The binder covers a largely hydrophobic surface of a DUF374 domain-containing protein from Gammaproteobacteria. Most of this surface is one face of a helix lined with aromatic and aliphatic side chains, and beside it lies a patch of loop and strand that combines nonpolar rings with basic residues. The binder is a helical minibinder of 91 residues that meets the target through its third and fourth helices. All structures and binding outcomes described here are computed predictions, not experimental measurements.

Target sequence: MSGFQLARAALTLAPAAHRSDPRRARRQQVNKTLHMTQHDARPEGSTKPGKARKPRGPQKPPTFKQRLTMTAATWASILFVWVLRLTCRIRVVHGREHVETMLANDVPVVPCGWHQRIIISALFLRSLIPRGLRLGFLISPSREGEFISRVALAHEALTIRGSSSRTGREAMVALVRAVRSERISPTMYGDGPRGPAGVFKPGAAILARRTGAPLFLVGCAASRYWQLGSWDKGRIPKPFARITIAVGEPWPIGELEDAQHADRISEEIGHRLDELDRVAEAAQKRKSSTQR

Starting binder sequence: MKRTKKELLEEFEREFRELEKELMSSPKFKRLSPTARRRFERVSRRMYEIFKKMAEEAGENPEKFEAFLKAQIVVFKIVLKSFLEAIAEEE

Predicted structure:
Amino acid sequence: MSGFQLARAALTLAPAAHRSDPRRARRQQVNKTLHMTQHDARPEGSTKPGKARKPRGPQKPPTFKQRLTMTAATWASILFVWVLRLTCRIRVVHGREHVETMLANDVPVVPCGWHQRIIISALFLRSLIPRGLRLGFLISPSREGEFISRVALAHEALTIRGSSSRTGREAMVALVRAVRSERISPTMYGDGPRGPAGVFKPGAAILARRTGAPLFLVGCAASRYWQLGSWDKGRIPKPFARITIAVGEPWPIGELEDAQHADRISEEIGHRLDELDRVAEAAQKRKSSTQR
Amino acid sequence: MKRTKKELLEEFEREFRELEKELMSSPKFKRLSPTARRRFERVSRRMYEIFKKMAEEAGENPEKFEAFLKAQIVVFKIVLKSFLEAIAEEE
């Protein structure tokens, strides 16, 4: 069955996924978690005890036109990522031995990168799924998060849903469980989701320490891309772009003495990611100069 | 009522042919070597056949099919334009 057929089937069945297949328990659990998040009412103190608490977010279903638009956008995104997977040429120009070691060990890792390059790095990490990587993305419990989850699922990645809480503690609990219980390797883009750009937050170091999963730093570059105007100057690789990857040595995190220690490790992660990105960028220039 | 799946697939084919003619008339395409031009034509035909097969295998709900086809047309245009850019850069 082609990947297009699988993507079509997954989208057609997602909200009413048939529960006849225990072989799909992992995927069914992810879909059920997403469903439950959508059903959770948001607190609205304005309605109780005298005034009914208004359910948070739209209680009314999307209009027909809105559903058509969301369906088309979801399909376009799935198809676009499919095209990137088919047409972009990925080369590991540094640290190929670290990729092979990680896959041979067959244990969870914590892939790390800058938010600017999330799509480029995800294409590389996605290419490792057939080789045993259980790639996960932390997804917010929002309409945007639901959209991203559908795209990730269509490309055989896993999603990790945080609670509706705004605290990082609940997200960390979900991440630790995903690594320990589900053997998922969750990606950590340490300056996201809200920046500031280039400041790597301590969540990845804390996750690595709590789970024993080593950090797996991924630097990357694309020969051709669209640059967004957003806070991260996000890069969307163009179809047929050349993608270069530079991977750091697997980095286990031992004891963390205090929050300042976690911050220092996170600054070092940022510095190493910057260097790996420069290595990946430099390899792009060498490819261009071979046409001399 | 909306158009049939067959009518929508014929529209997709027309959109491909119009886009292909537009790109092959562009200065960027005309500056390509004959070998690069043939490569563009061959790959664009392969991409069209892949997209067509996906559309033929989609469900029969007219509204969902039309949304899917609109998405295909948008992505396909991006793909062909990006491919022409990539070929031109390599030369």

In the starting complex, binder helix 4 runs from target Phe64, past Trp75 and Leu79, to the patch around Arg224 and Phe240. Helix 3 lies alongside it and touches target Phe4, Leu79 and Val83. Each variant is built on and compared with the reference, meaning the best design so far, which is initially the starting binder.

Versus the reference, the M54Y variant is predicted to be a far weaker binder. Met54, in binder helix 3, rests against target Phe4 and Leu79, where a flexible nonpolar side chain is a natural fit. Tyrosine brings a rigid ring tipped with a hydroxyl. The variant cannot be placed reliably on the target, so there are no new contacts to show what causes the loss, and the mutation is dropped.

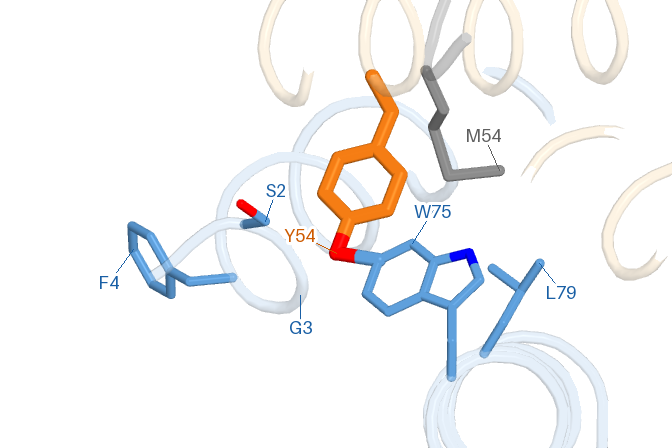
M54Y is shown with target Phe4, Trp75 and Leu79, with the old side chain in gray, the new one in orange and target residues in blue. Throughout, dashed lines are the polar contacts of just the one model drawn; the text follows the consensus of the predictions, so the two can differ.

If F51L is applied to the binder, predicted binding falls steeply. Phe51 of binder helix 3 lies against target Val83, whereas leucine keeps no lasting contact with the target. The binder shifts, and a new contact between its Ile50 and target Ala7 does not make up the difference. The smaller side chain probably fails to fill the space that the phenyl ring occupies between binder and target. Phe51 is retained.

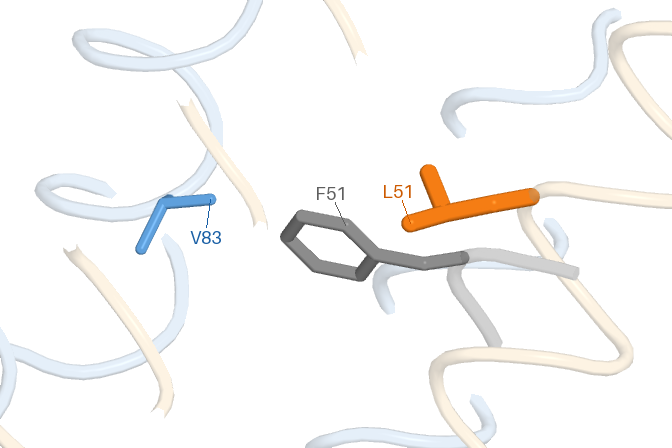
F51L is shown next to target Val83.

For I78V, the predicted change in binding is essentially nil. Ile78 of binder helix 4 touches target Trp226, and valine keeps that contact despite being one carbon smaller. The binder settles in a different position, in which its Met54 also reaches target Trp82. Either branched aliphatic residue appears adequate here, and the reference is unchanged.

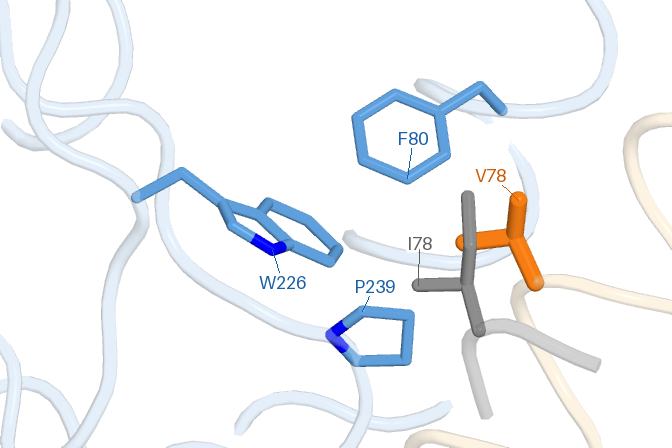
I78V is shown with target Phe80, Trp226 and Pro239.

If the binder takes on E63M, its engagement with the target is expected to be impaired. Glu63, near the start of binder helix 4, leans on target Phe64, and methionine does the same from a shifted position. These contacts do not explain the loss. One possibility is that the negative charge is useful near target Arg67, although the two form no salt bridge in this reference. The glutamate stays.

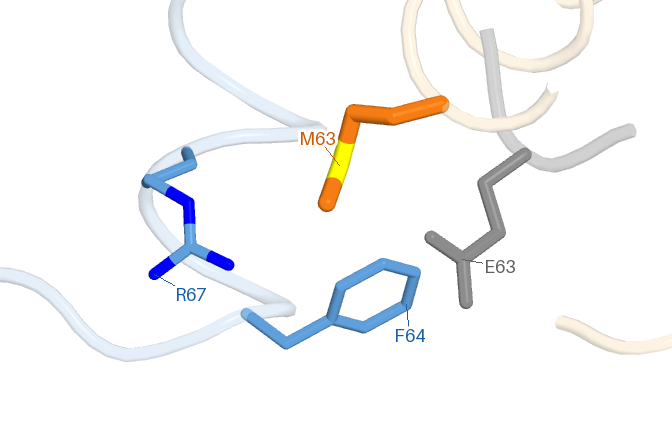
E63M is shown with target Phe64 and Arg67.

In a word, the predicted effect of M47L is neutral. Neither methionine nor leucine at this position in binder helix 3 makes a persistent contact with the target. The binder moves, but the exchange of one nonpolar side chain for another brings no evident advantage and is not carried forward.

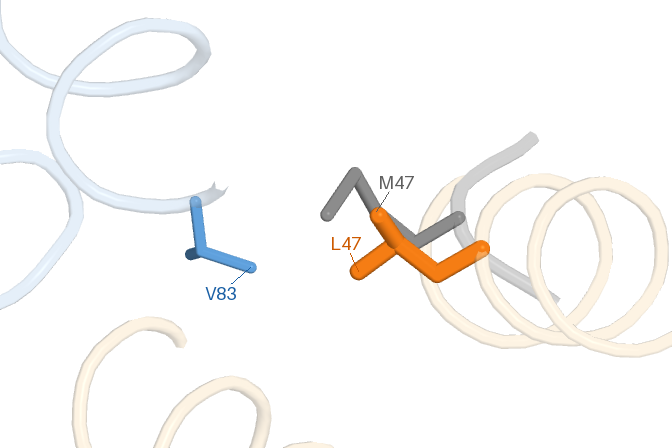
M47L is shown near target Val83.

Compared with the reference, the F51Y/A58L/E85F variant is predicted to bind far more weakly. In the reference, binder Phe51 contacts target Val83, binder Ala58 sits in a loop without a regular target partner, and binder Glu85, in helix 4, forms salt bridges with target Arg224 and Lys238. No dependable bound arrangement emerges for the variant. Phenylalanine cannot supply those salt bridges, and a hydroxyl at position 51 may be costly to bury, but the loss cannot be assigned to any one mutation. None is kept.

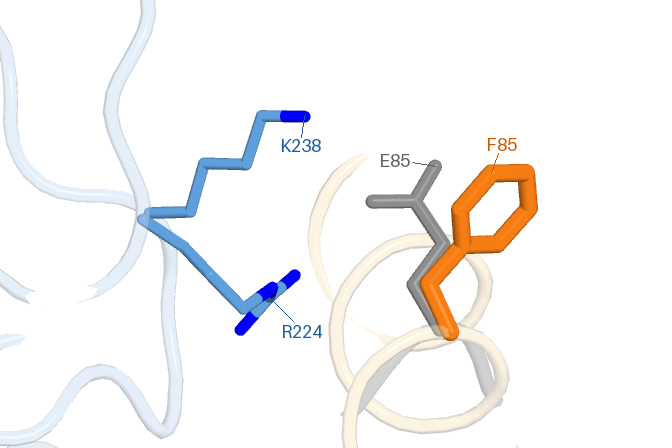
E85F is shown with target Arg224 and Lys238, with the variant superimposed on the earlier design.

With M54F applied, modelled binding stays about level. Binder Met54 contacts target Phe4 and Leu79, while phenylalanine keeps Leu79 and trades Phe4 for target Trp75 and Trp82. The exchange seems to be an even one, and the reference keeps methionine. Because a phenyl ring fits here, the large predicted loss with tyrosine probably stems from its hydroxyl, held at the far end of a rigid ring.

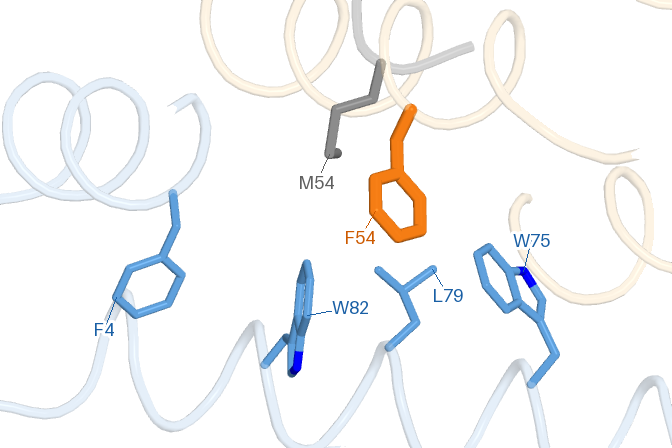
M54F is shown with target Phe4, Trp75, Leu79 and Trp82.

The computed change in binding for F83L is a large decrease. Phe83 of binder helix 4 meets target Phe240, pairing aromatic rings at the loop patch. With leucine, the position of the binder on the target becomes uncertain, so the new contacts are unknown. As at binder position 51, hydrophobicity alone seems insufficient, and the size or flat shape of the ring may be what matters. The mutation is discarded.

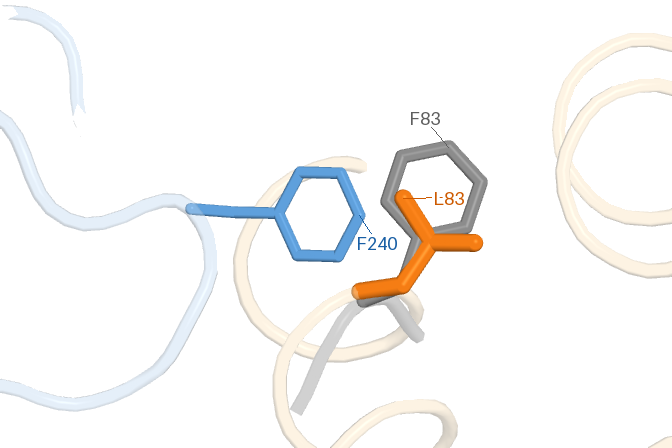
F83L is shown beside target Phe240, with the variant superimposed on the earlier design.

When the binder takes on I78Y, its hold on the target is predicted to weaken. The contact between binder Ile78 and target Trp226 disappears, and tyrosine finds no stable partner in its place. As the binder shifts, its Met54 gains target Trp82 and its Ala71 loses target Ala72. Given that valine is tolerated, the site appears to suit a compact aliphatic group better than a long ring with a polar tip. Ile78 remains.

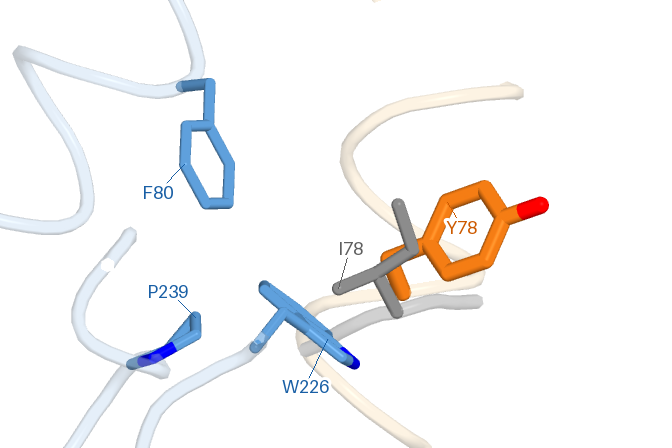
I78Y is shown with target Phe80, Trp226 and Pro239.

Summed up in a word, predicted binding with E66L is better. Glu66 of binder helix 4 has no consistent contact with the target, but leucine settles against target Leu68. The binder also repositions, bringing its Ile78 against target Phe80 and Pro239. Replacing a carboxylate with a nonpolar group probably extends the hydrophobic interface, and the added packing farther along the helix may contribute. This variant becomes the reference.

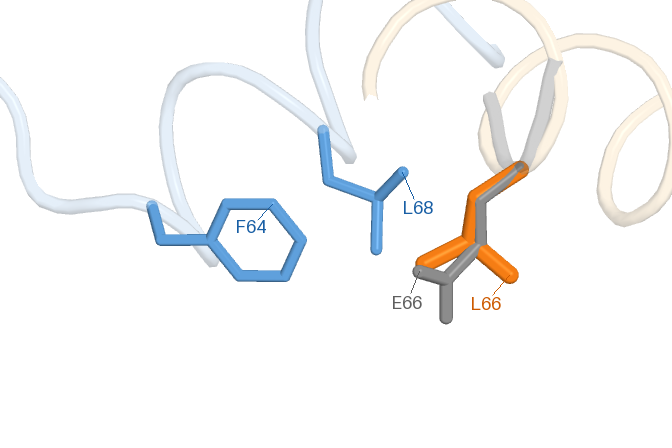
E66L is shown with target Phe64 and Leu68, with the earlier binder superimposed on the variant.

Against this reference, the A86K variant is predicted to be the stronger binder. Ala86, toward the end of binder helix 4, only grazes target Arg224 and Phe240, whereas lysine packs against Phe240. A positive residue might seem a poor neighbor for an arginine, but lysine also has a long hydrocarbon stem, which plausibly covers ring surface that alanine cannot reach. A86K is carried forward with E66L.

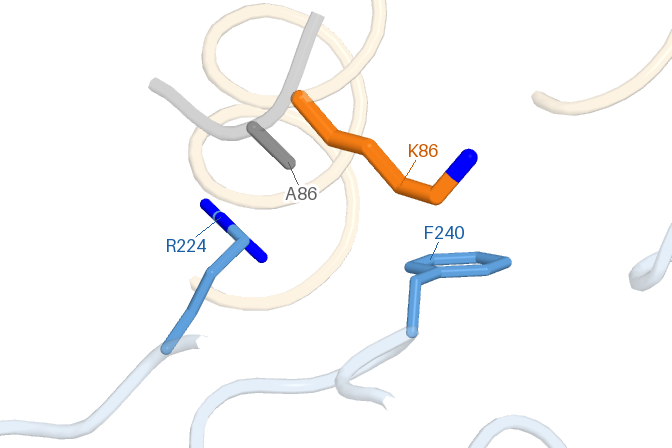
A86K is shown with target Arg224 and Phe240.

If E63R is introduced, binding is expected to go down. In the current reference, binder Glu63 touches target Phe64 and also forms a salt bridge with target Arg67. Arginine preserves the Phe64 contact but puts a positive charge close to Arg67, and binder Ala71 loses its contact with target Ala72. Turning attraction into repulsion is a likely cause. Together with E63M, this suggests a preference for an acidic residue, and Glu63 is kept.

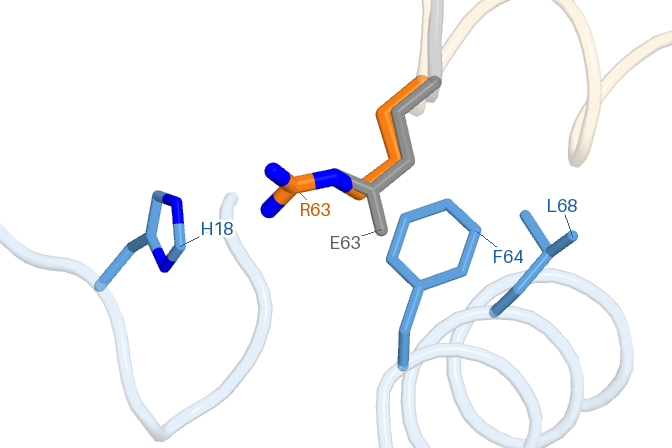
E63R is shown with target His18, Phe64 and Leu68, with the earlier binder superimposed on the variant.

For K64E/V79A/K81E, the predicted change in binding is an increase. All three mutations lie in binder helix 4. Lys64 has no steady partner on the target, whereas Glu64 forms a hydrogen bond with target Trp75. Binder Val79 contacts target Val83 and Phe240, while the smaller alanine contacts target Pro239 instead. Binder position 81 stays out of the interface with either charge, and binder Met47 now reaches target Val83. The hydrogen bond and a closer fit around the alanine are both plausible contributors, but no variant separates them. All three mutations enter the reference.

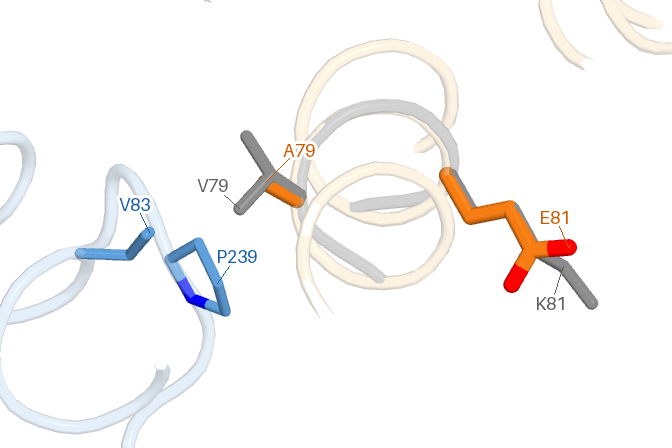
V79A and K81E are shown with target Val83 and Pro239, with the earlier binder superimposed on the variant.

The prediction for F16T is best described as neutral. Position 16 belongs to binder helix 1, away from the interface, and neither phenylalanine nor threonine engages the target. That distance probably explains why so marked a change in size and polarity has little effect, although the result does not establish that the free binder is equally stable. The reference keeps Phe16.

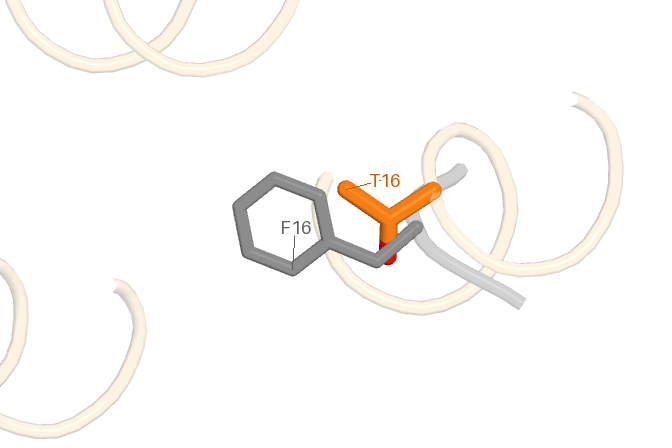
F16T is shown with no target residue close enough to be drawn.

Relative to the reference, the T35E/M54K/I73L variant is predicted to bind about equally well. Binder positions 35, in helix 3, and 73, in helix 4, make no sustained target contact before or after mutation. At position 54, lysine keeps the methionine's contact with target Leu79 and exchanges target Phe4 for Trp82, presumably using its hydrocarbon stem. Binder Met47, Ile50 and Phe51 gain contacts with target Thr87, Leu86 and Trp82, respectively. The extra packing brings no net benefit, perhaps because a charge near nonpolar residues offsets it, and the mutations are not adopted.

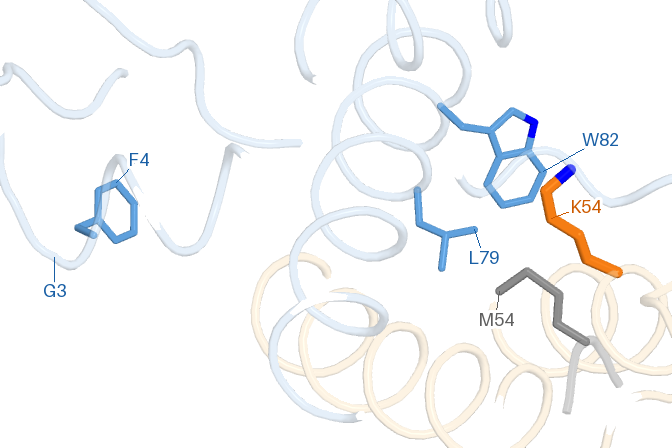
M54K is shown with target Gly3, Phe4, Leu79 and Trp82.

If A36G is applied, computed binding stays roughly flat. Neither alanine nor glycine at this position early in binder helix 3 is in regular contact with the target. Glycine generally makes a helix less stable, but no such cost is apparent in this comparison. The reference retains Ala36.

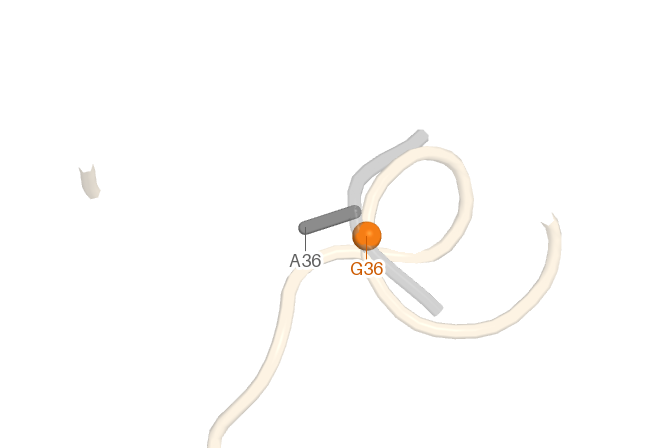
A36G is shown with no target residue near enough to appear.

If the binder takes on K2Y/E57M/Q72D, its engagement with the target is predicted to suffer. Binder position 2 lies in a loop and stays clear of the target. Glu57 of binder helix 3 brushes target Phe4, a marginal contact that methionine does not maintain. In binder helix 4, both Gln72 and Asp72 make only glancing contact with target Leu79, and elsewhere binder Met47 loses target Val83. That loss, or a short charged side chain beside the target's hydrophobic helix, could be responsible, but the individual effects are unresolved. The variant is set aside.

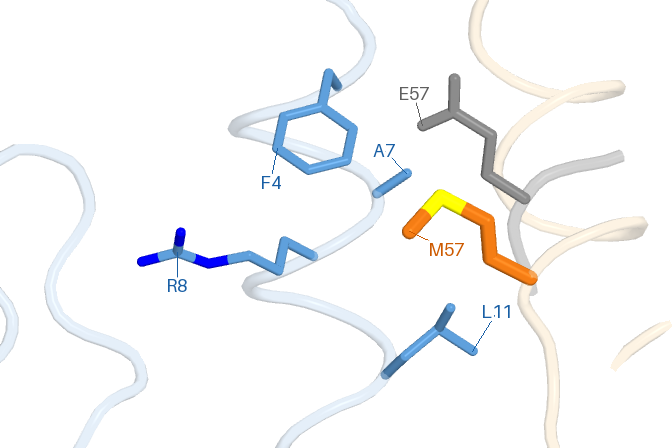
E57M is shown with target Phe4, Ala7, Arg8 and Leu11.

The best design overall carries K64E/E66L/V79A/K81E/A86K, all in helix 4. It is predicted to bind far better than the starting binder, and its interface is modelled with confidence.

Final binder sequence: MKRTKKELLEEFEREFRELEKELMSSPKFKRLSPTARRRFERVSRRMYEIFKKMAEEAGENPEEFLAFLKAQIVVFKIALESFLEKIAEEE

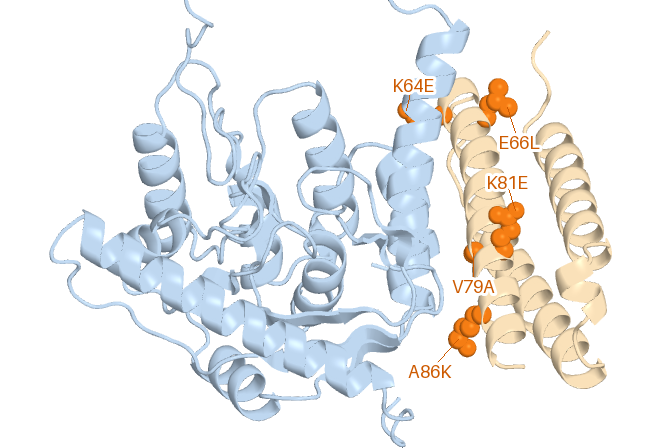
The whole final complex is shown with the target in pale blue, the binder in pale orange and the side chains that differ from the start as orange spheres.

For this target, the predictions favor a long nonpolar face on binder helix 4, supported by helix 3. Binder Ala67, Phe68, Ala71 and Val75 cover the target helix from Thr71 to Val83, although none is tested by mutation. Leucine at binder position 66 extends this face to target Leu68, and lysine at 86 reaches target Phe240. Phenylalanine is favored at binder positions 51 and 83, against target Val83 and Phe240 respectively, and isoleucine or valine suits position 78, against target Trp226. Binder position 54, over target Leu79, accepts methionine, phenylalanine and, in one combination, lysine.

The modelled interface has acidic binder residues at both ends, with Glu63 facing target Arg67, Glu85 facing target Arg224 and Lys238, and Glu89 also facing Arg224. Of these, only Glu63 is tested alone. Binder Glu64, which hydrogen bonds to target Trp75, is favored as part of a set with Ala79 and Glu81. The binder changes that the predictions disfavor are leucine in place of the rings at 51 or 83, tyrosine at 54 or 78, and methionine or arginine in place of the glutamate at 63.